Engineer: The target is an (S)-2-haloacid dehalogenase from Sneathiella, and the binder is a 67-residue minibinder.

Target sequence: MTNVTVKALLFDVFGTVTDWYSSVTREGEKISEKTGIDLLWGEFVRKWRTDGYLQALGEISTGRREIVPTAEIHKQKLLALLDEYGVGGLSDAEIDDFNMAWNRLDVWPDVPEGLSMLKADYLIIPFSNGDFRCLLDISRRNNLPWDGIISADFFKKVKPDPTIYHDAAELLQMPPDQIMMVACHSRDLQGAKNAGFHTAYVNRPLEYGPGVPPEDKPVRFDFDVDSFVDLAKALNSLKAKQNKER

Starting binder: DEIERIIRLAEEVLRMAEEQGDEQFARIVRFYLRFVKEKPDKLPPKYRKALARDLEEIKRELERAAR

The two are predicted to dock like this:
């Protein structure tokens, strides 16, 4: 058996790295504190994510909608939701500021330590449909030790386009079998697996907030862990075992 | 052109990040510069103006941090 060693880990960001539900909900609650509006911001934020962003990505991937920057997709849905929920009294500047909540996301508690551990042995790079600026803002806010950033914007494509994983490998100048995709979303990992990447599923049961379960994981991936720290430990154990067998 | 502008802006941002000792950010910008210089035709034309604008904003943020 040839011991092909993973050299780079590519990370999905929204949900996998970031707690977008809690982060954006808190910003909505600050709007309520300022304006007196009584709103269930959790529901608002879930719709913004699912009926806005994810729906638009689906339409783009089938050619029914033009590829545009993520911030524009977010703003179009924000305006529709503000109207639907009767949220008035926000200036254009306040609306634009709330739209930037997606750039001010907090990360899951395990992420800073887990990435620090992984960085010792691997290149660590986010690979996301989010805009370059959005990914950069999240990284700076959370002091994340990324070695680079890959936005789908770079390739005129969005996930789950099956060819985008090969584009990322080409950009890294690495064969697919030296790359591991890390995500909490099965469709992303299946796309990466089909391109020849190794795969790690990270369980994020609170991605959609308390009481709303995330997508089921119907298939097994190379690693199935509950945190980035657990992933780092699993990879260290595999590496130590391989070194002993030499 | 727009690609040359993006390269110059990214080089300025990199220099400022290095001067401020922000190595994590500098690493990200170096990675990005390599991509743009080696494969400029991979950048979609419709995002080039937005990217230049983003880099200009980042530059201004770094200038404010430096005082």
């Amino acid at each position: 058996m040839t011991n092909v060693t993973v050299k780079a880990l590519l990370f999905d960001v929204f949900g996998t790295v970031t707690d977008w539900y809690s982060s954006v909900t808190r910003e909505g609650e600050k709007i309520s504190e300022k304006t007196g509006i009584d709103l269930l911001w959790g529901e608002f934020v879930r719709k913004w994510r699912t009926d806005g962003y994810l729906q638009a990505l689906g339409e783009i991937s089938t050619g029914r909608r033009e590829i545009v920057p993520t911030a524009e997709i977010h703003k179009q849905k924000l305006l529709a939701l503000l109207d639907e929920y009767g949220v008035g009294g926000l200036s254009d500047a306040e609306i634009d500021d709330f739209n930037m909540a997606w750039n001010r996301l907090d990360v899951w508690p395990d992420v800073p330590e887990g990435l620090s551990m992984l960085k010792a042995d691997y290149l660590i790079i986010p690979f996301s449909n989010g805009d370059f600026r959005c990914l950069l803002d999240i990284s700076r806010r959370n002091n994340l030790p990324w070695d680079g950033i890959i936005s789908a914007d770079f390739f005129k494509k969005v996930k789950p386009d099956p060819t985008i994983y090969h584009d990322a490998a080409e950009l890294l100048q690495m064969p697919p079998d030296q790359i591991m995709m890390v995500a909490c979303h099965s469709r992303d990992l299946q796309g990466a697996k089909n391109a020849g990447f190794h795969t790690a599923y990270v369980n994020r049961p609170l991605e959609y907030g308390p009481g709303v379960p995330p997508e089921d994981k119907p298939v097994r991936f190379d690693f199935d862990v509950d945190s980035f720290v657990d992933l780092a430990k699993a990879l260290n154990s595999l590496k130590a075992k391989q070194n002993k067998e030499r | 052109d727009e690609i040359e502008r993006i390269i110059r802006l990214a080089e300025e941002v990199l220099r400022m990040a290095e001067e401020q000792g922000d190595e994590q950010f500098a690493r990200i910008v170096r990675f990005y510069l390599r991509f743009v210089k080696e494969k400029p035709d991979k950048l979609p034309p419709k995002y080039r103006k937005a990217l230049a604008r983003d880099l200009e904003e980042i530059k201004r943020e770094l200038e404010r941090a430096a005082r």

What is the site like?

Analyst: The target offers a hydrophobic patch, including Phe132, Leu136, Phe154 and Leu171, bordered by charged residues such as Arg133, Arg140, Asp147 and Glu170. The binder covers it with helices 2 and 3 and their connecting loop. Every structure and binding outcome here is computed, not measured.

Engineer: Does changing the binder's Arg27 to Glu and Phe31 to Asp raise, lower or preserve binding?

Analyst: It lowers predicted binding sharply. In the parent, the best design so far, Arg27 forms a salt bridge with target Asp147, and Phe31 rests against target Ile125, Ile150 and Leu172. The variant cannot be placed reliably, but acids probably suit neither spot.

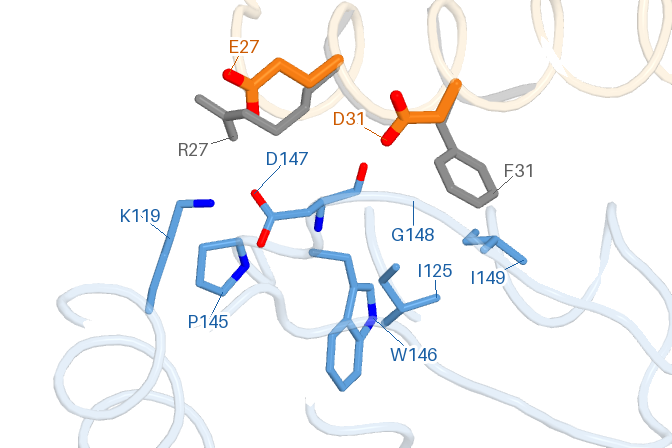
Arg27 to Glu and Phe31 to Asp on the parent's pose, with old side chains gray, new ones orange and target residues, including Ile125 and Asp147, blue. Only one of the repeated predictions is pictured each time, with dashes for its possible hydrogen bonds; the description keeps to bonds found in a majority of the models.

Engineer: True or false: Phe31 to Leu with Glu61 to Gln alters binding very little.

Analyst: False; predicted binding deteriorates, and the pose is uncertain. Leucine may fill the patch less well, and glutamine cannot keep Glu61's salt bridges to target Arg133 and Arg140. Either could matter.

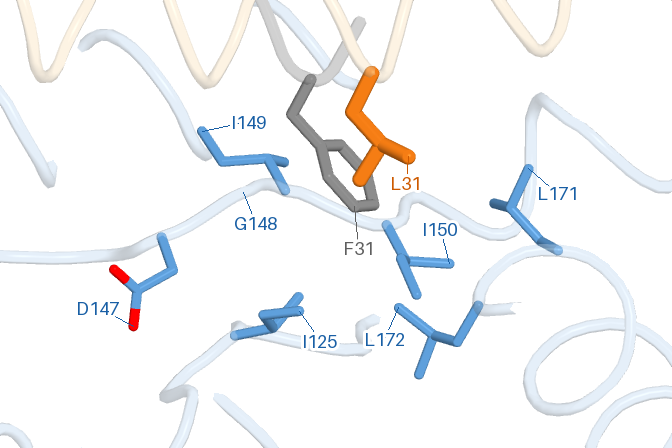
Phe31 to Leu near target Ile125, Ile150, Leu171 and Leu172.

Engineer: Arg27 to Val with Tyr32 to Arg: stronger or weaker?

Analyst: Much weaker in the prediction, with no dependable pose. Valine gives up the charge pairing with target Asp147, while arginine brings charge where Tyr32 meets target Phe132 and Phe154, probably a poor fit.

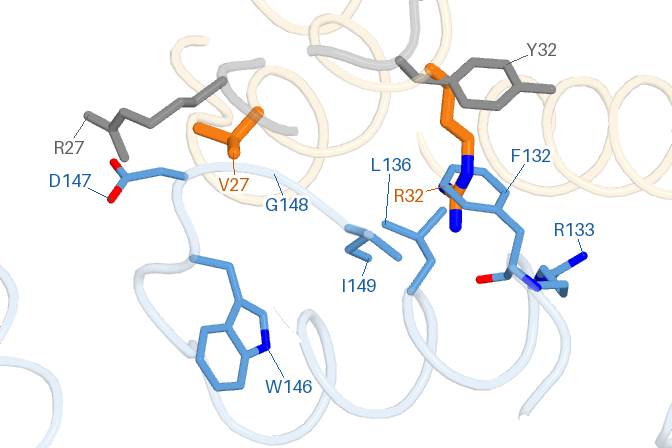
Arg27 to Val and Tyr32 to Arg on the parent's pose, near target Phe132, Arg133 and Asp147.

Engineer: Does Phe35 to Ala with Glu57 to Asp raise binding?

Analyst: It doesn't; predicted binding is flat, so the parent stays. Position 35 loses its packing against target Phe154 and Leu171, and position 57 its salt bridge to target Arg133. The binder shifts, and new hydrogen bonds from its Gln24 and Tyr32 to the target backbone may compensate.

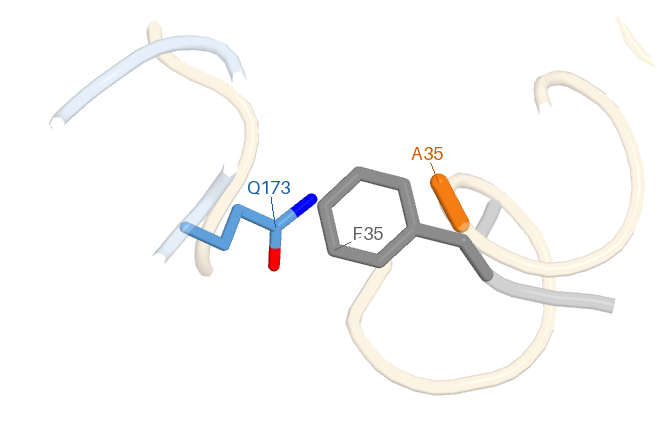
Phe35 to Ala near target Gln173, with the parent laid onto the new pose.

Engineer: What do Phe35 to Leu and Lys39 to Arg do?

Analyst: They leave modelled binding about unchanged and are not kept. Leu35 still touches target Phe154 and Leu171, and Arg39 retains the salt bridge to target Glu170.

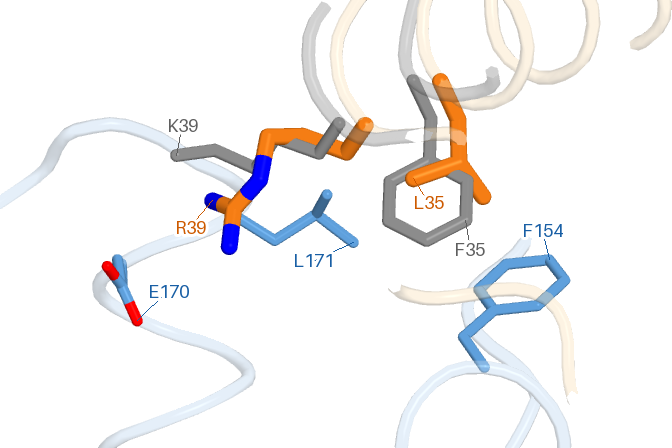
Phe35 to Leu and Lys39 to Arg beside target Phe154, Glu170 and Leu171.

Engineer: Does Lys39 to Phe with Tyr47 to His raise, lower or preserve binding?

Analyst: It raises predicted binding greatly, and this becomes the parent. In the loop, Phe39 lies against target Glu170 in place of the salt bridge. On helix 3, His47 keeps tyrosine's contacts and adds a hydrogen bond to the backbone of target Asp153. Either change could drive the gain.

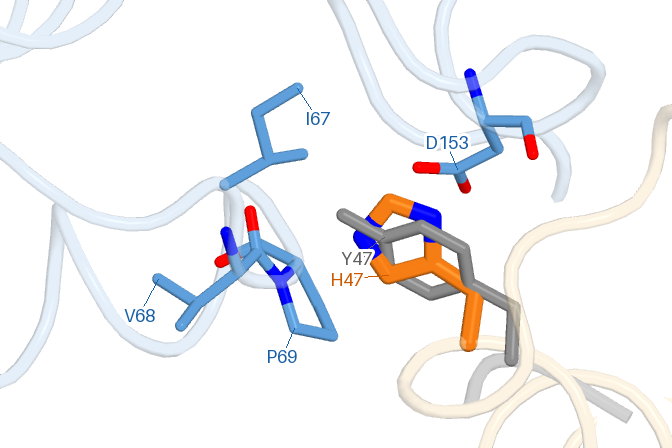
Tyr47 to His among target Ile67, Val68, Pro69 and Asp153.

Engineer: True or false: Phe31 to Tyr with Tyr32 to Arg makes little difference.

Analyst: False; computed binding deteriorates badly, leaving no trustworthy pose. Both original rings sit on the hydrophobic patch, where burying a hydroxyl or a charge is probably costly.

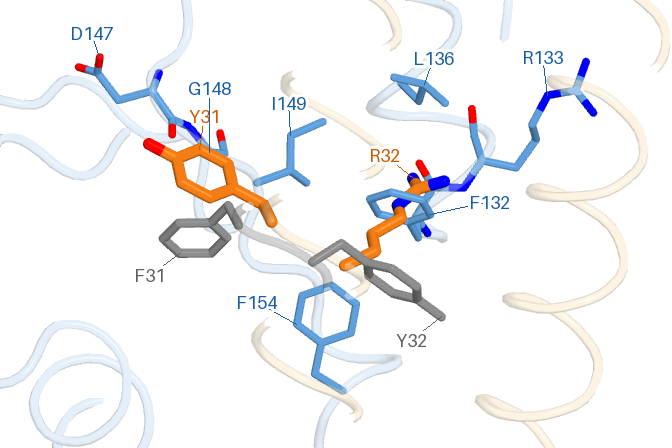
Phe31 to Tyr and Tyr32 to Arg on the parent's pose, near target Phe132, Ile149 and Phe154.

Engineer: Gln24 to Asn with Phe25 to Leu: stronger or weaker?

Analyst: Stronger, by prediction, and both carry forward. Asn24 trades packing against target Pro145 for a hydrogen bond to target Asn143. Leu25 keeps touching target Leu136 but leaves target Arg140. The shorter amide may suit this polar edge, though its effect is not isolated.

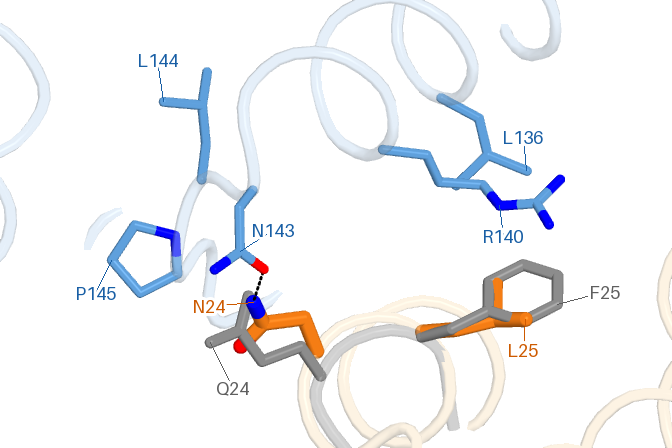
Gln24 to Asn and Phe25 to Leu near target Leu136, Arg140, Asn143 and Pro145.

Engineer: Does Phe39 to His with Asp54 to His raise binding?

Analyst: It doesn't; it lowers predicted binding steeply. His39 loses the hold phenylalanine has on target Glu170 and Leu171. His54 still touches target Arg133, but without a complementary negative charge. Both may contribute.

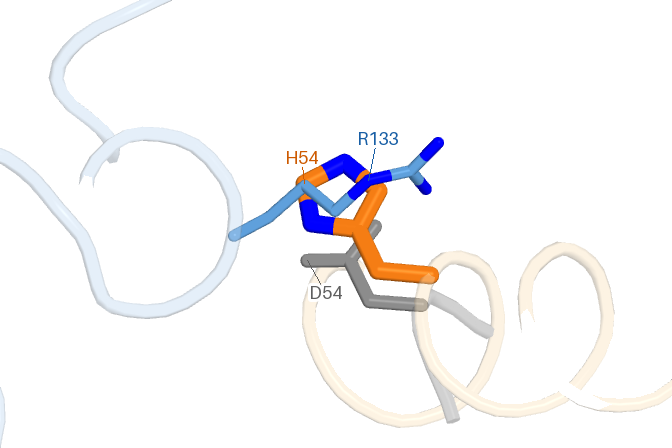
Asp54 to His beside target Arg133.

Engineer: Explain what Arg34 to Tyr and Ala65 to Glu do.

Analyst: They enhance predicted binding, giving a new parent. Tyr34 keeps arginine's hydrogen bond to the backbone of target Leu171, packs against that residue and hydrogen bonds to target Gln173. Glu65 reaches target Arg140, where alanine makes no lasting contact. That arginine also gains binder Asp22 as a partner while losing binder Glu61.

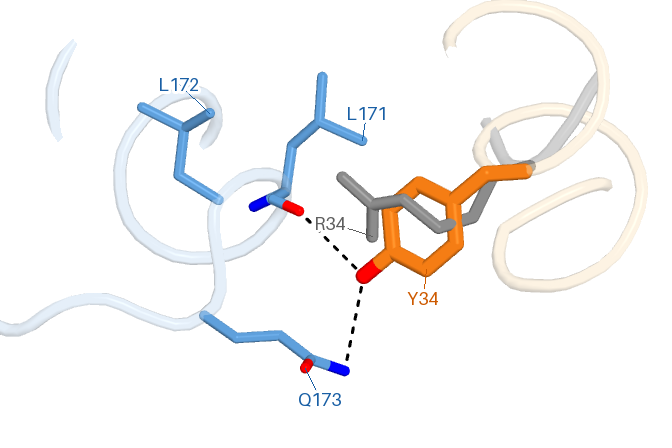
Arg34 to Tyr beside target Leu171, Leu172 and Gln173.

Engineer: Does Tyr34 to Met with Leu62 to Tyr raise, lower or preserve binding?

Analyst: It lowers expected binding. Met34 loses tyrosine's hydrogen bonds and only grazes target Leu171, while position 62 hardly reaches target Arg140 either way. The salt bridges from binder Asp22 and Glu65 to that arginine also disappear, though Glu61's returns.

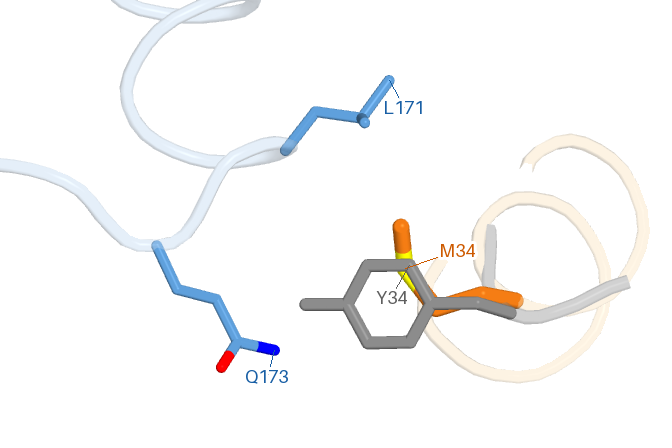
Tyr34 to Met near target Leu171 and Gln173.

Engineer: True or false: Phe35 to Val with Ala52 to Ile alters binding very little.

Analyst: True, as modelled, so the parent stands. Valine still reaches target Phe154 and Leu171, and position 52 stays off the interface. Position 35 seems tolerant of smaller hydrophobic side chains.

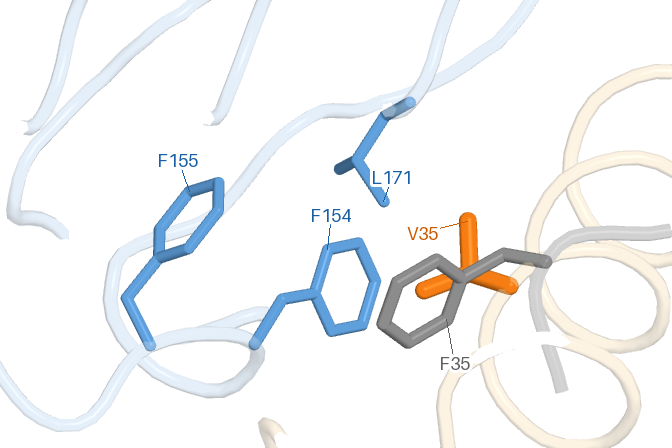
Phe35 to Val near target Phe154, Phe155 and Leu171.

Engineer: Asn24 to Tyr with Lys42 to Ala: stronger or weaker?

Analyst: Weaker, the prediction says. Tyr24 swaps the hydrogen bond to target Asn143 for one to target Ser139 and adds packing nearby. Ala42 loses the salt bridges to target Asp167 and Glu170, which may outweigh anything the ring adds.

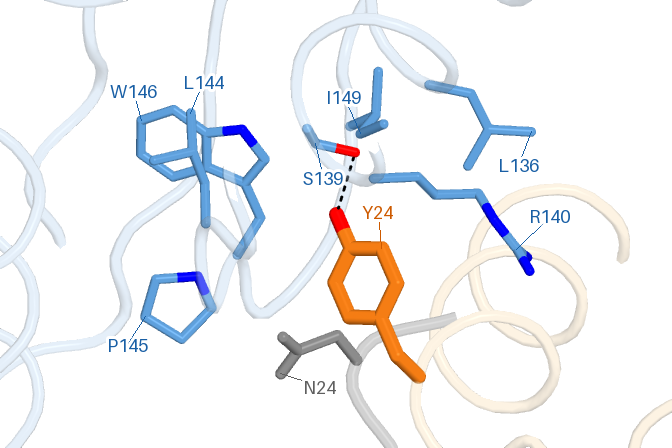
Asn24 to Tyr near target Ser139, Arg140, Pro145 and Trp146.

Engineer: Do Leu43 to Ile, Asp54 to Gln and Glu61 to Asp raise binding?

Analyst: They do in the prediction, and all carry forward. The longer Gln54 still lies against target Arg133, and now hydrogen bonds to target Asp153 and the backbone of target Phe132 and Arg133. That network plausibly helps, though no design isolates it. Ile43 mostly withdraws from target Phe154, and Asp61 keeps the salt bridge to target Arg133 but sits near the like-charged target Asp137.

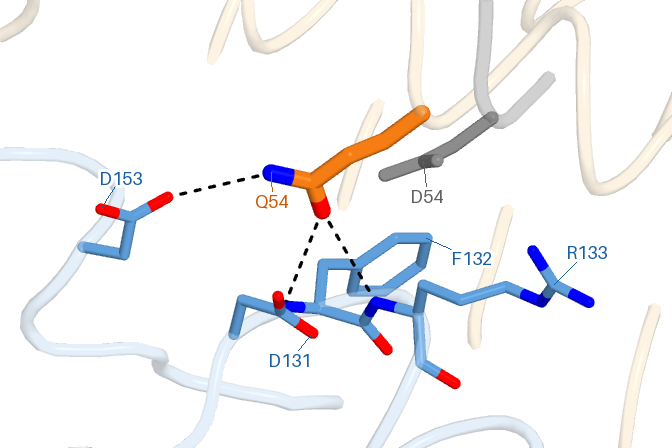
Asp54 to Gln among target Asp131, Phe132, Arg133 and Asp153.

Engineer: What do Leu25 to Ala, Val29 to Ile and Pro44 to Ala do?

Analyst: They impair predicted binding severely. Ile29 gains contact with target Phe132, but Ala25 loses target Leu136 and Ala44 loses target Phe155. Binder Arg27's salt bridge to target Asp147 also goes. The lost packing probably accounts for part of the drop.

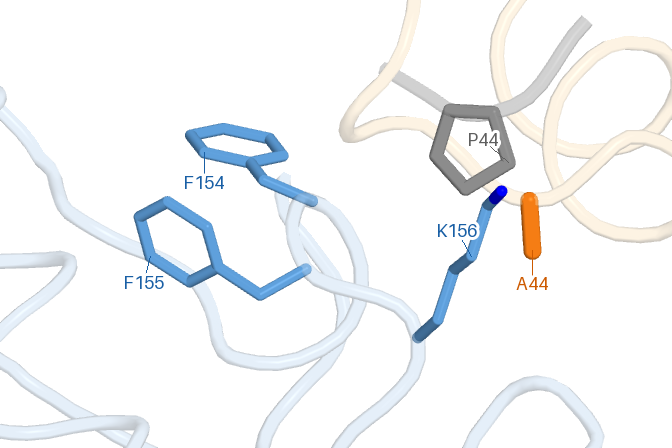
Pro44 to Ala near target Phe154, Phe155 and Lys156.

Engineer: Does Glu38 to Asn with Pro44 to Ala raise, lower or preserve binding?

Analyst: It lowers computed binding. Position 38 has no lasting target contact either way, while Ala44 again loses target Phe155. That points toward the proline, which may also stiffen the loop.

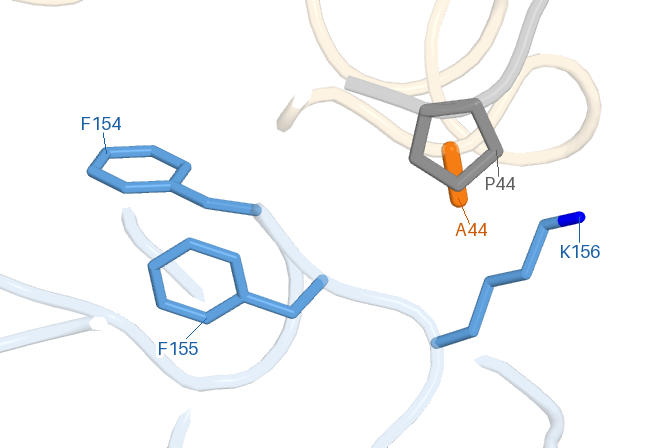
Pro44 to Ala beside target Phe154, Phe155 and Lys156.

Engineer: True or false: Ala10 to Leu with Lys37 to Glu makes little difference.

Analyst: False; predicted binding deteriorates greatly. Neither position, on helices 1 and 2 respectively, steadily touches the target before or after. Binder Tyr34, Pro44 and Gln54 lose contacts, hinting at an indirect effect, but the contacts don't explain so large a drop.

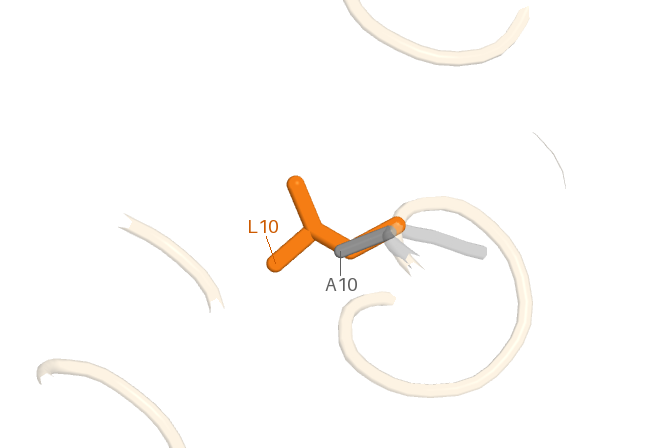
Ala10 to Leu, with no target residue close enough to draw.

Engineer: Which design is best overall?

Analyst: The one carrying Asn24, Leu25, Tyr34, Phe39, Ile43, His47, Gln54, Asp61 and Glu65. It is predicted to bind far better than the start, with a confidently modelled interface.

Final sequence: DEIERIIRLAEEVLRMAEEQGDENLARIVRFYLYFVKEFPDKIPPKHRKALARQLEEIKRDLEREAR

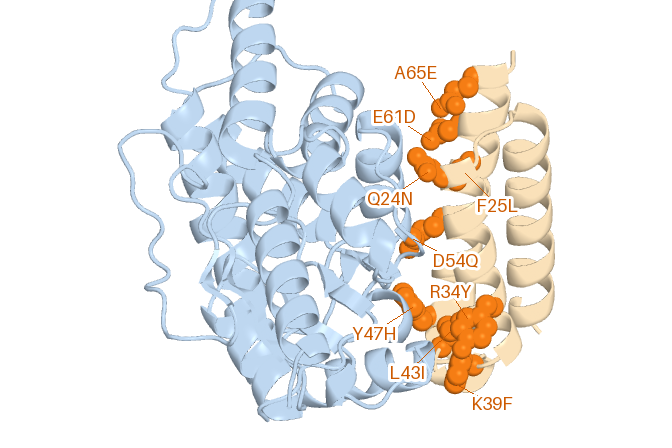
The final complex, with the target pale blue, the binder pale orange and side chains that differ from the start as orange spheres.

Engineer: What does this target want from a binder?

Analyst: The predictions favor a hydrophobic center on helix 2, with binder Leu25, Ile28, Phe31 and Tyr32 covering the patch, while position 35 can be smaller. In the binder's loop they favor Phe39 and Pro44 for packing, and Lys42 facing target Asp167 and Glu170.

Around that center they favor hydrogen bonding side chains, namely binder Asn24, Tyr34, His47 and Gln54, and complementary charges: binder Arg27 toward target Asp147, and helix 3 acids toward target Arg133 and Arg140.

They disfavor charge at binder positions 31 and 32, and alanine at 25, 42 or 44, and they warn against assuming that changes outside the interface are harmless. Because the changes come in groups, each single-position preference remains an inference.